Side-chain swaps in a nanobody against a sesame yippee-like protein

Target, a yippee-like protein from Sesamum (possibly one domain of it): MARTGLVVFNQEYPDYYMCKSCRTHIALAEDFISIDADTELIGATFDKAVNLRVDGPVHHREVAGKTVVDIYCVNCDDKLGWRYIHVNGEEIALEDDNVRLRMKKLVRKYSNQILDAETMSPVREDP

Starting nanobody: QVQLVESGGGLVQVGGSLRLSCVVSGSTFSDSSVGWYRQAPGKRREMVADIYVGGITQYAGSVKGRFTISRDNAKKTSYLQMNNVKPEDTGVYYCRLAGDDDYWGQGTQVTVSS

Folding the sequences together gives this model.
């Protein structure tokens, strides 16, 4: 059952990412910054995202000199990645509060199709 | 048994060009997506460019307009054309064959000198 108060990207946004499990809208492609393989899983970093639950401060942890906290889909509670709490300034495009999403947990609306975010291969339109 | 071998790296002056190659063996290749990633010391291994089975491409913002990824399925090879290189392009460049399993090459060093 979809949660009341979810942000929904409208028809003016033709290219965005969603939770693979429940298709909740997560991030616009225009906010995309980078993709990395830092933790064995491919992660896409965005300037901002929506419909996320952020773990509490006791769960802050370090990854490669950066402080992060895990983030989850607010609708289905699937773990989607982490939010950067503090970055060390060594990476030009990376800033505090950026969101890193695991590519295997995302699908993308692109050219009016829903595609696997990592491979851009078609997936079914509805869960 | 799948092997990926990068080549074409080396020293290049700022503003110059290089072409990297990734030759794949032990795989069908044509049914896989190919990516190029780079890593400088102390930095993350980051995507530079991806080319998917259907020919769709995606680029990191820092290289868009300067780098071009391509593939030749008959030769099981992907290319990364690097133009107008900058000091921040220095690093080890890896190719990635993506699918249900991920395969990585050993990398080729690119050093941009001013």
């Amino acid at each position: 059952m979809a949660r009341t108060g979810l942000v929904v990207f409208n028809q003016e946004y033709p290219d965005y990412y969603m939770c693979k499990s429940c298709r909740t809208h997560i991030a616009l492609a225009e906010d995309f910054i980078s993709i990395d393989a830092d933790t064995e899983l491919i992660g896409a970093t965005f300037d901002k995202a929506v419909n996320l639950r952020v773990d509490g401060p006791v769960h802050h942890r370090e990854v490669a000199g950066k402080t992060v906290v895990d983030i989850y889909c607010v609708n289905c509670d699937d773990k989607l990645g982490w939010r950067y709490i503090h970055v060390n300034g060594e990476e030009i495009a990376l800033e505090d509060d950026n969101v890193r999403l695991r590519m295997k947990k995302l699908v993308r609306k692109y050219s009016n199709q829903i595609l696997d975010a990592e491979t851009m291969s078609p997936v079914r339109e509805d869960p | 048994q799948v092997q990926l071998v990068e080549s074409g790296g080396g020293l290049v002056q700022v503003g110059g060009s290089l072409r990297l190659s990734c030759v794949v063996s032990g795989s069908t290749f044509s049914d896989s997506s190919v990516g190029w990633y780079r890593q400088a010391p102390g930095k993350r291994r980051e995507m530079v460019a991806d080319i998917y089975v259907g020919g769709i491409t995606q680029y990191a913002g820092s290289v868009k307009g300067r780098f071009t990824i391509s593939r030749d399925n008959a030769k099981k090879t992907s290319y990364l054309q690097m133009n107008n290189v900058k000091p921040e392009d220095t690093g080890v460049y890896y190719c990635r064959l993506a699918g249900d399993d991920d395969y990585w090459g050993q990398g080729t060093q690119v050093t941009v000198s001013s």

Numbering runs sequentially along each chain, not by an antibody scheme, and residues belong to the nanobody unless marked as the target's. Every structure and outcome here is a computer prediction, with nothing measured at the bench.

The site mixes strands and loops. At the start, framework Tyr37, Met47 and Trp104 cover a greasy patch formed by target Ile35, Ala37 and Ile42. Framework Arg44 pairs with target Asp36 and Glu91, while CDR2 reaches target Arg108, Tyr110, Thr119 and Met120. Each trial is compared with the parent, the leading design at that point.

1. Q: What follows from swapping Ala98 to Arg in CDR3? A: Predicted binding is much weaker. Ala98 has no lasting target contact, and the variant cannot be placed reliably. A long, charged side chain may not fit this arrangement.

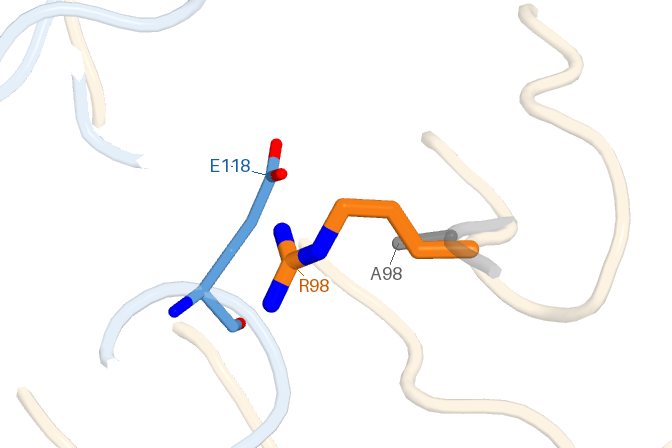
Ala98 to Arg near target Glu118, with old side chains gray, new ones orange and target residues blue. These views use one predicted model apiece and draw its polar contacts as dashes; the text goes by what most predictions agree on, which may be fewer bonds.

2. Q: How do Ser33 to Thr (CDR1), Tyr52 to Thr (CDR2) and Gly99 to Arg (CDR3) fare together? A: The variant is far inferior by the score, with no dependable placement. Ser33 and Gly99 only graze the target, but Tyr52 rests against target Thr119 and Met120. Losing its ring is a plausible, unisolated cause.

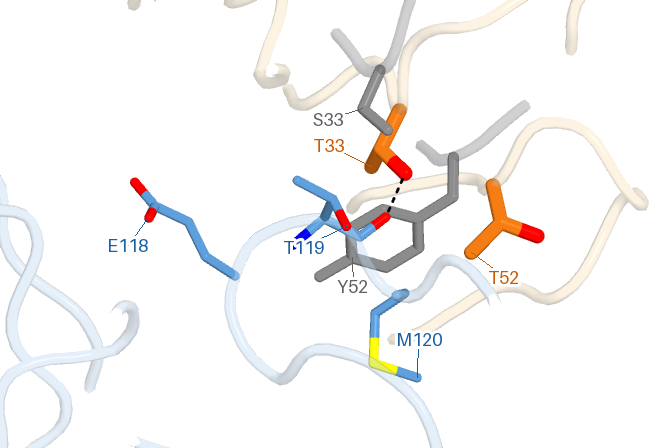
Tyr52 to Thr and Ser33 to Thr, with target Glu118, Thr119 and Met120.

3. Q: What about Gly54 to Asn in CDR2 with Asp102 to Glu in CDR3? A: Predicted binding is stronger, and this becomes the parent. Asn54 brushes target Leu115 and Met120, where glycine made no steady contact. Asp102 sat near the like-charged target Glu118, whereas Glu102 grazes target Ile42. Ser33 and Val53 gain hydrogen bonds to the backbone of target Glu118 and Thr119, respectively. Eased repulsion may help, but neither swap is tested alone.

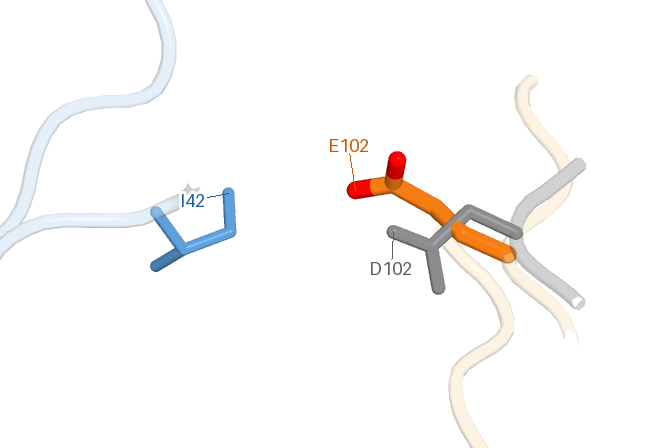
Asp102 to Glu, with target Ile42.

4. Q: What happens with Ala98 to Arg and Glu102 to Asn, both in CDR3? A: The pair is inferior by the score. Arg98 trades a light touch on target Thr119 for equally light ones on target Ile35 and Ile42, and Asn102 has no lasting contact. The nanobody shifts, giving Arg44 a salt bridge to target Glu90 but costing Ser33 its hydrogen bond and Tyr37 its contact with target Ile35.

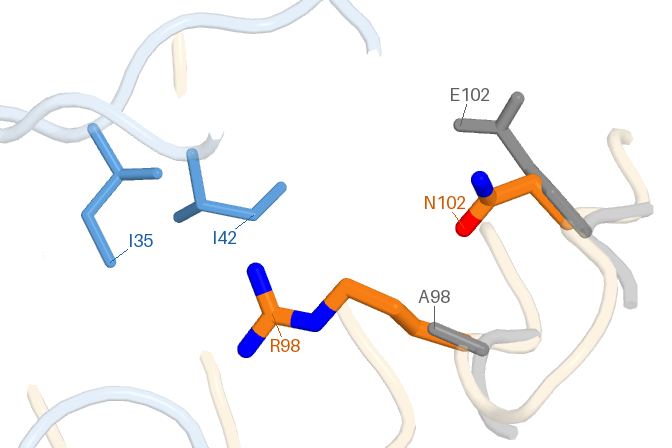
Ala98 to Arg and Glu102 to Asn, with target Ile35 and Ile42.

5. Q: How does Ala98 to Arg alone fare on this parent? A: Predicted binding weakens. Arg98 leaves target Thr119 and only skims target Glu118, forming no salt bridge. The nanobody shifts, and new hydrogen bonds, including Gln58 to target Tyr17, apparently fail to offset the same Ser33 and Tyr37 losses.

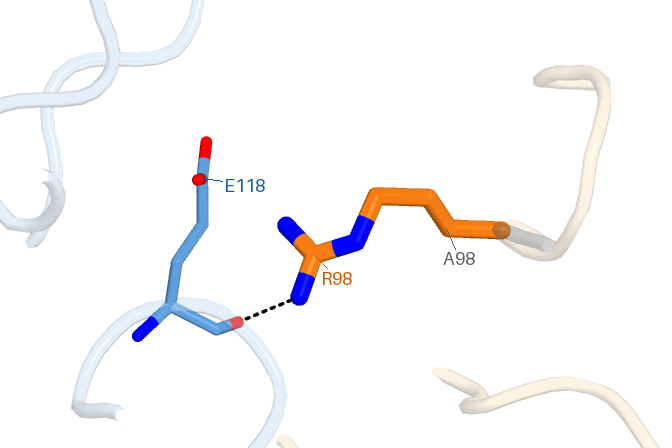
Ala98 to Arg, with target Glu118.

6. Q: What does Val53 to Ser do in CDR2? A: By the score, it is inferior. The backbone hydrogen bond to target Thr119 disappears, leaving Ser53 grazing target Ser121. Ser33 and Tyr52 lose hold of target Glu118, and Glu102 now sits near that like charge. Branched valine may steady the loop in this arrangement.

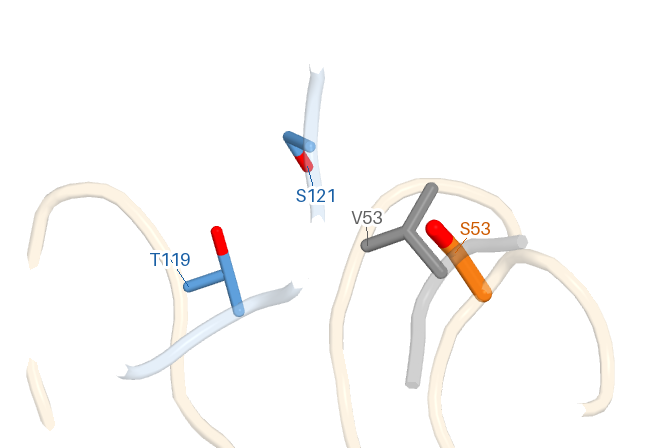
Val53 to Ser, with target Thr119 and Ser121.

7. Q: And Val53 to Ser, Ala98 to Arg and Glu102 to Asn combined? A: The trio is superior by the score and becomes the parent. Ser53 gives up the bond to target Thr119, Arg98 lies against target Ile35, and Asn102 brushes target Thr39. The nanobody shifts, with Lys43 and Arg44 bonding to the backbone of target Gly89 and Glu90. Only Ser53 separates this from trial 4, so it helps in this company despite having no steady contact, perhaps by letting CDR2 accommodate the shift.

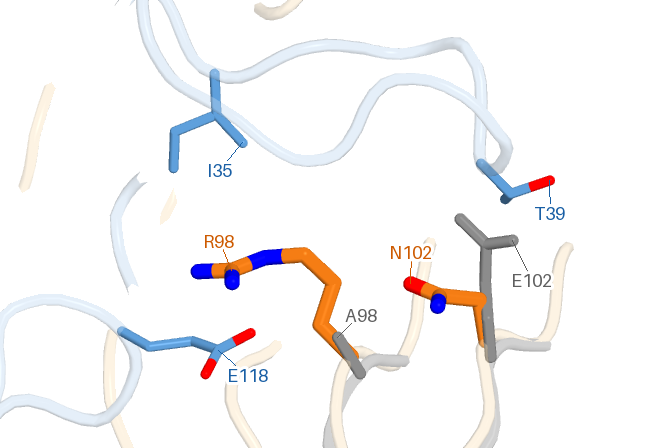
Ala98 to Arg and Glu102 to Asn, with target Ile35, Thr39 and Glu118.

8. Q: What comes of Asn102 to Asp in CDR3? A: Weaker binding is predicted. Asp102 sits more snugly against target Thr39 and Arg96 gains contacts, although Glu46 parts from target Glu91. The contacts do not clearly explain the result; added negative charge near target Asp38 may be the cost.

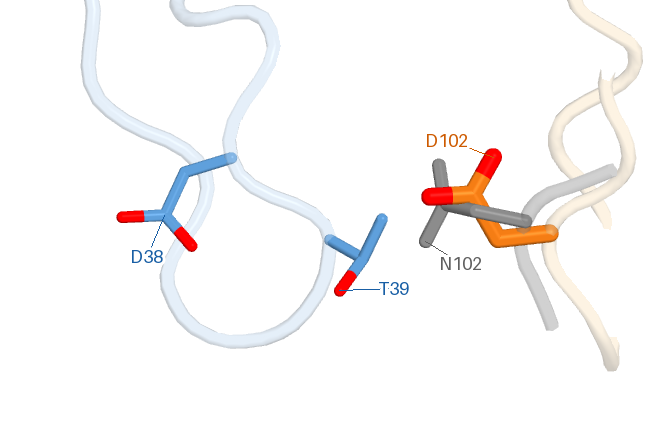
Asn102 to Asp, with target Asp38 and Thr39.

9. Q: How do Ile56 to Arg and Gln58 to Tyr (CDR2) fare with Arg96 to Lys (CDR3)? A: Predicted binding is far weaker, and the model finds no convincing complex. In the parent, Ile56 lies against target Tyr110 and Met120, Gln58 hydrogen-bonds to target Tyr17, and Arg96 bonds to the backbone of target Asp36. Any of these disruptions could be responsible.

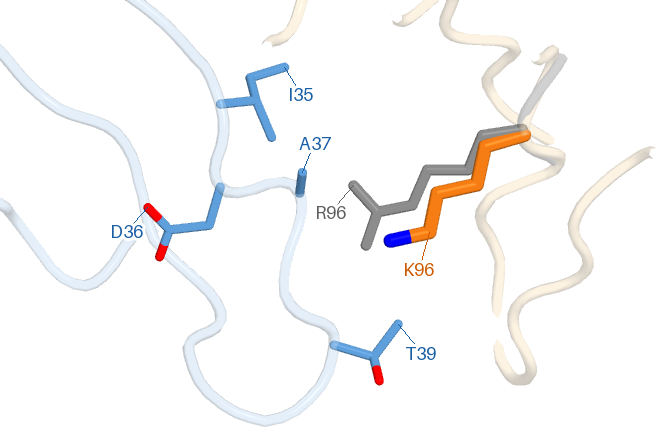
Arg96 to Lys, with target Ile35, Asp36, Ala37 and Thr39.

10. Q: What if Arg96 to Lys comes with Asn54 to Leu and Tyr59 to Gln in CDR2? A: This set is far inferior by the score, its placement uncertain. Leucine's side chain cannot hydrogen-bond, whereas Asn54 bonds to the backbone of target Met120; Tyr59 only skims target Phe32. Lysine lacks arginine's broad, flat bonding group, making it a shared but unproven suspect.

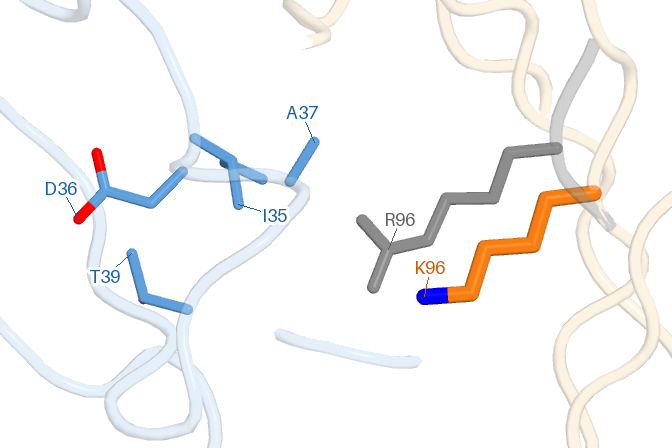
Arg96 to Lys, with target residues Ile35 to Ala37 and Thr39.

11. Q: What is the effect of Ile56 to Val in CDR2? A: Predicted binding strengthens, making this the parent. Valine, one carbon smaller, keeps the contacts with target Tyr110 and Met120. Asn54 loses its hydrogen bond, but Tyr52 and Arg98 gain bonds to the backbone of target Ala117 and Glu118, respectively. The smaller side chain may let the loops settle closer.

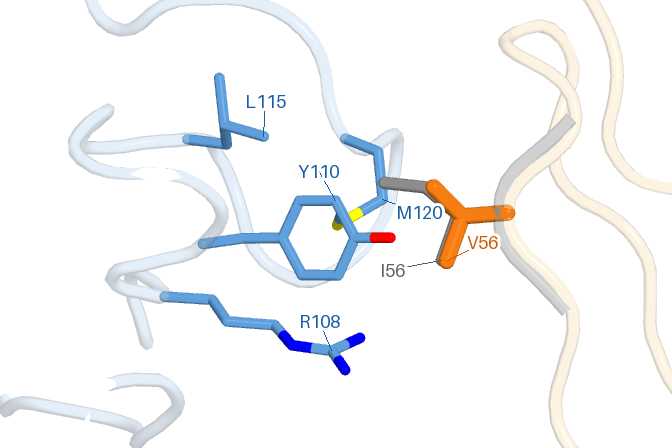
Ile56 to Val, with target Arg108, Tyr110, Leu115 and Met120.

12. Q: What follows from Asp50 to Gly and Tyr52 to Met (CDR2) with Arg96 to Ser (CDR3)? A: Much weaker binding is predicted, with no trustworthy arrangement. The swaps remove Asp50's side chain from target Ile35, Tyr52's ring from target Thr119 and Met120, and Arg96's reach toward target Asp36. The blame cannot be divided.

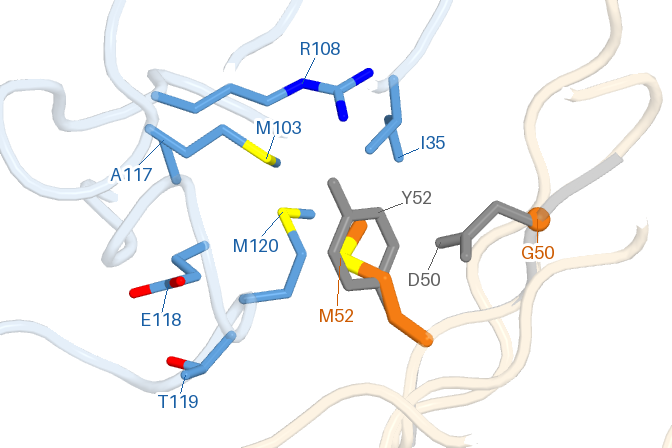
Tyr52 to Met and Asp50 to Gly, with target Ile35, Ala117, Thr119 and Met120.

13. Q: How about Asp50 to Asn and Asn54 to Tyr, both in CDR2? A: The score rates this far inferior, and no reliable complex emerges. Asparagine keeps Asp50's size beside target Ile35 but drops its charge, while tyrosine adds bulk where Asn54 just brushes target Met120. Either could unsettle the loop.

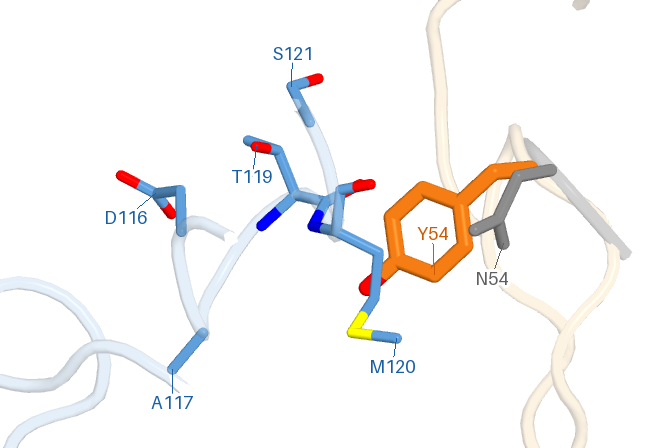
Asn54 to Tyr, with target Thr119, Met120 and Ser121.

14. Q: What do Asp50 to Gly and Tyr52 to Leu do in CDR2? A: Predicted binding is far weaker even with Arg96 intact, and the placement is unresolved. Glycine may leave a gap beside target Ile35, and leucine lacks the hydroxyl that could bond to target Ala117.

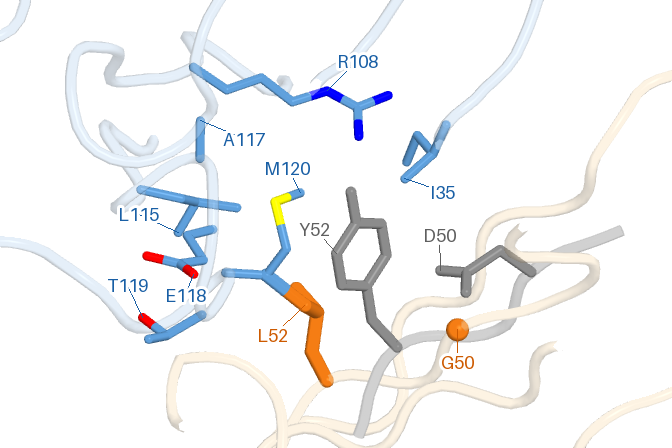
Tyr52 to Leu and Asp50 to Gly, with target Ile35, Ala117 and Met120.

15. Q: What results from Asp50 to Leu and Ser53 to Thr in CDR2? A: The design is far inferior by the score and cannot be positioned with confidence. Leucine would seem to suit target Ile35, and Ser53 only grazes target Thr119, so contacts explain little. Every variant lacking Asp50 fares badly, suggesting that its charge or a loop-shaping role matters.

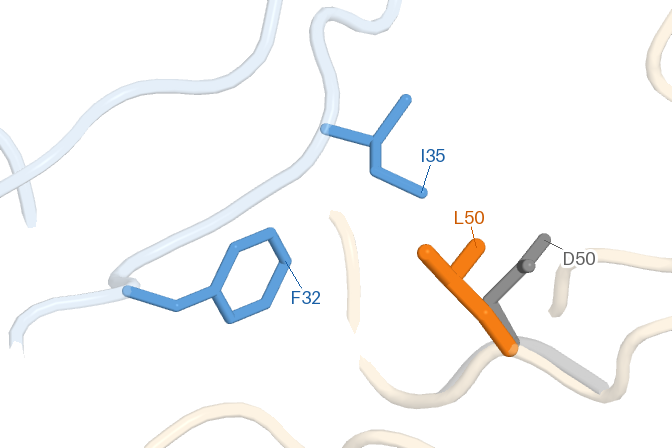
Asp50 to Leu, with target Phe32 and Ile35.

16. Q: How do Tyr52 to Asp and Ser53 to Tyr (CDR2) fare with Arg96 to Ser (CDR3)? A: Predicted binding is much weaker, without a credible complex. An acid replaces the ring lying on target Met120, near acidic target Glu118. Tyr53 adds bulk by target Thr119, and Ser96 is probably too short to reach target Asp36. Each could contribute.

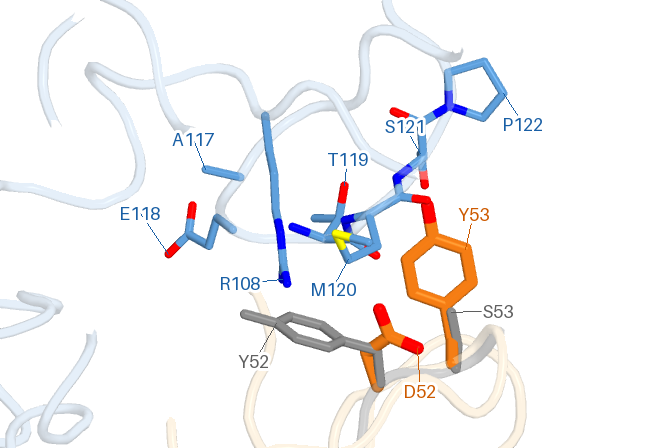
Tyr52 to Asp and Ser53 to Tyr, with target Glu118, Thr119 and Met120.

The best design comes from trial 11 and carries Val53 to Ser, Gly54 to Asn, Ile56 to Val, Ala98 to Arg and Asp102 to Asn. Its interface is confidently modelled, and its predicted binding is far stronger than the starting design's.

Final nanobody: QVQLVESGGGLVQVGGSLRLSCVVSGSTFSDSSVGWYRQAPGKRREMVADIYSNGVTQYAGSVKGRFTISRDNAKKTSYLQMNNVKPEDTGVYYCRLRGDDNYWGQGTQVTVSS

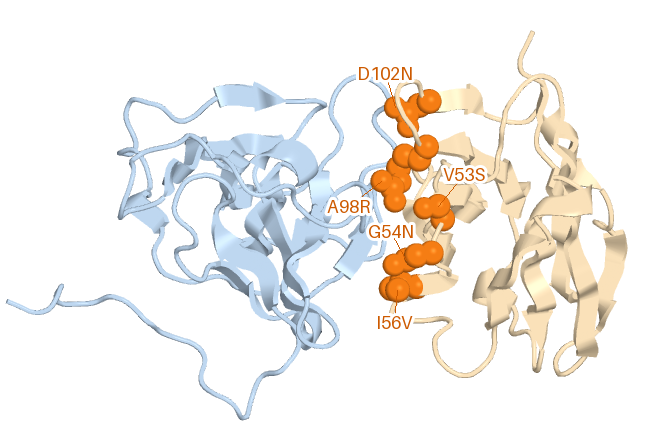
The final complex, with the target pale blue, the nanobody pale orange and changed side chains as orange spheres.

The predictions favor a binder that engages three areas. Target Phe32, Ile35 and Ala37 take broad packing from framework Tyr37, Arg45, Met47 and Trp104, joined by Asp50 and Arg98. The acidic loop around target Glu90 and Glu91 suits basic Lys43 and Arg44, with backbone bonds from Glu46 alongside. These framework residues are never varied. Target Tyr110, Thr119 and Met120 suit aromatic Tyr52 and small, greasy Val56. Hydrogen bonds from Gln58 to target Tyr17, and from Tyr52, Arg96 and Arg98 to the target's backbone, complete the interface.

The predictions also favor neutral Asn over Asp at 102, and Ser53, Arg98 and Asn102 as a set; Ser53 or Arg98 introduced alone is inferior. They discourage replacing Asp50, Tyr52 or Arg96, or adding bulk at 53 and 54, though those warnings all rest on combined swaps.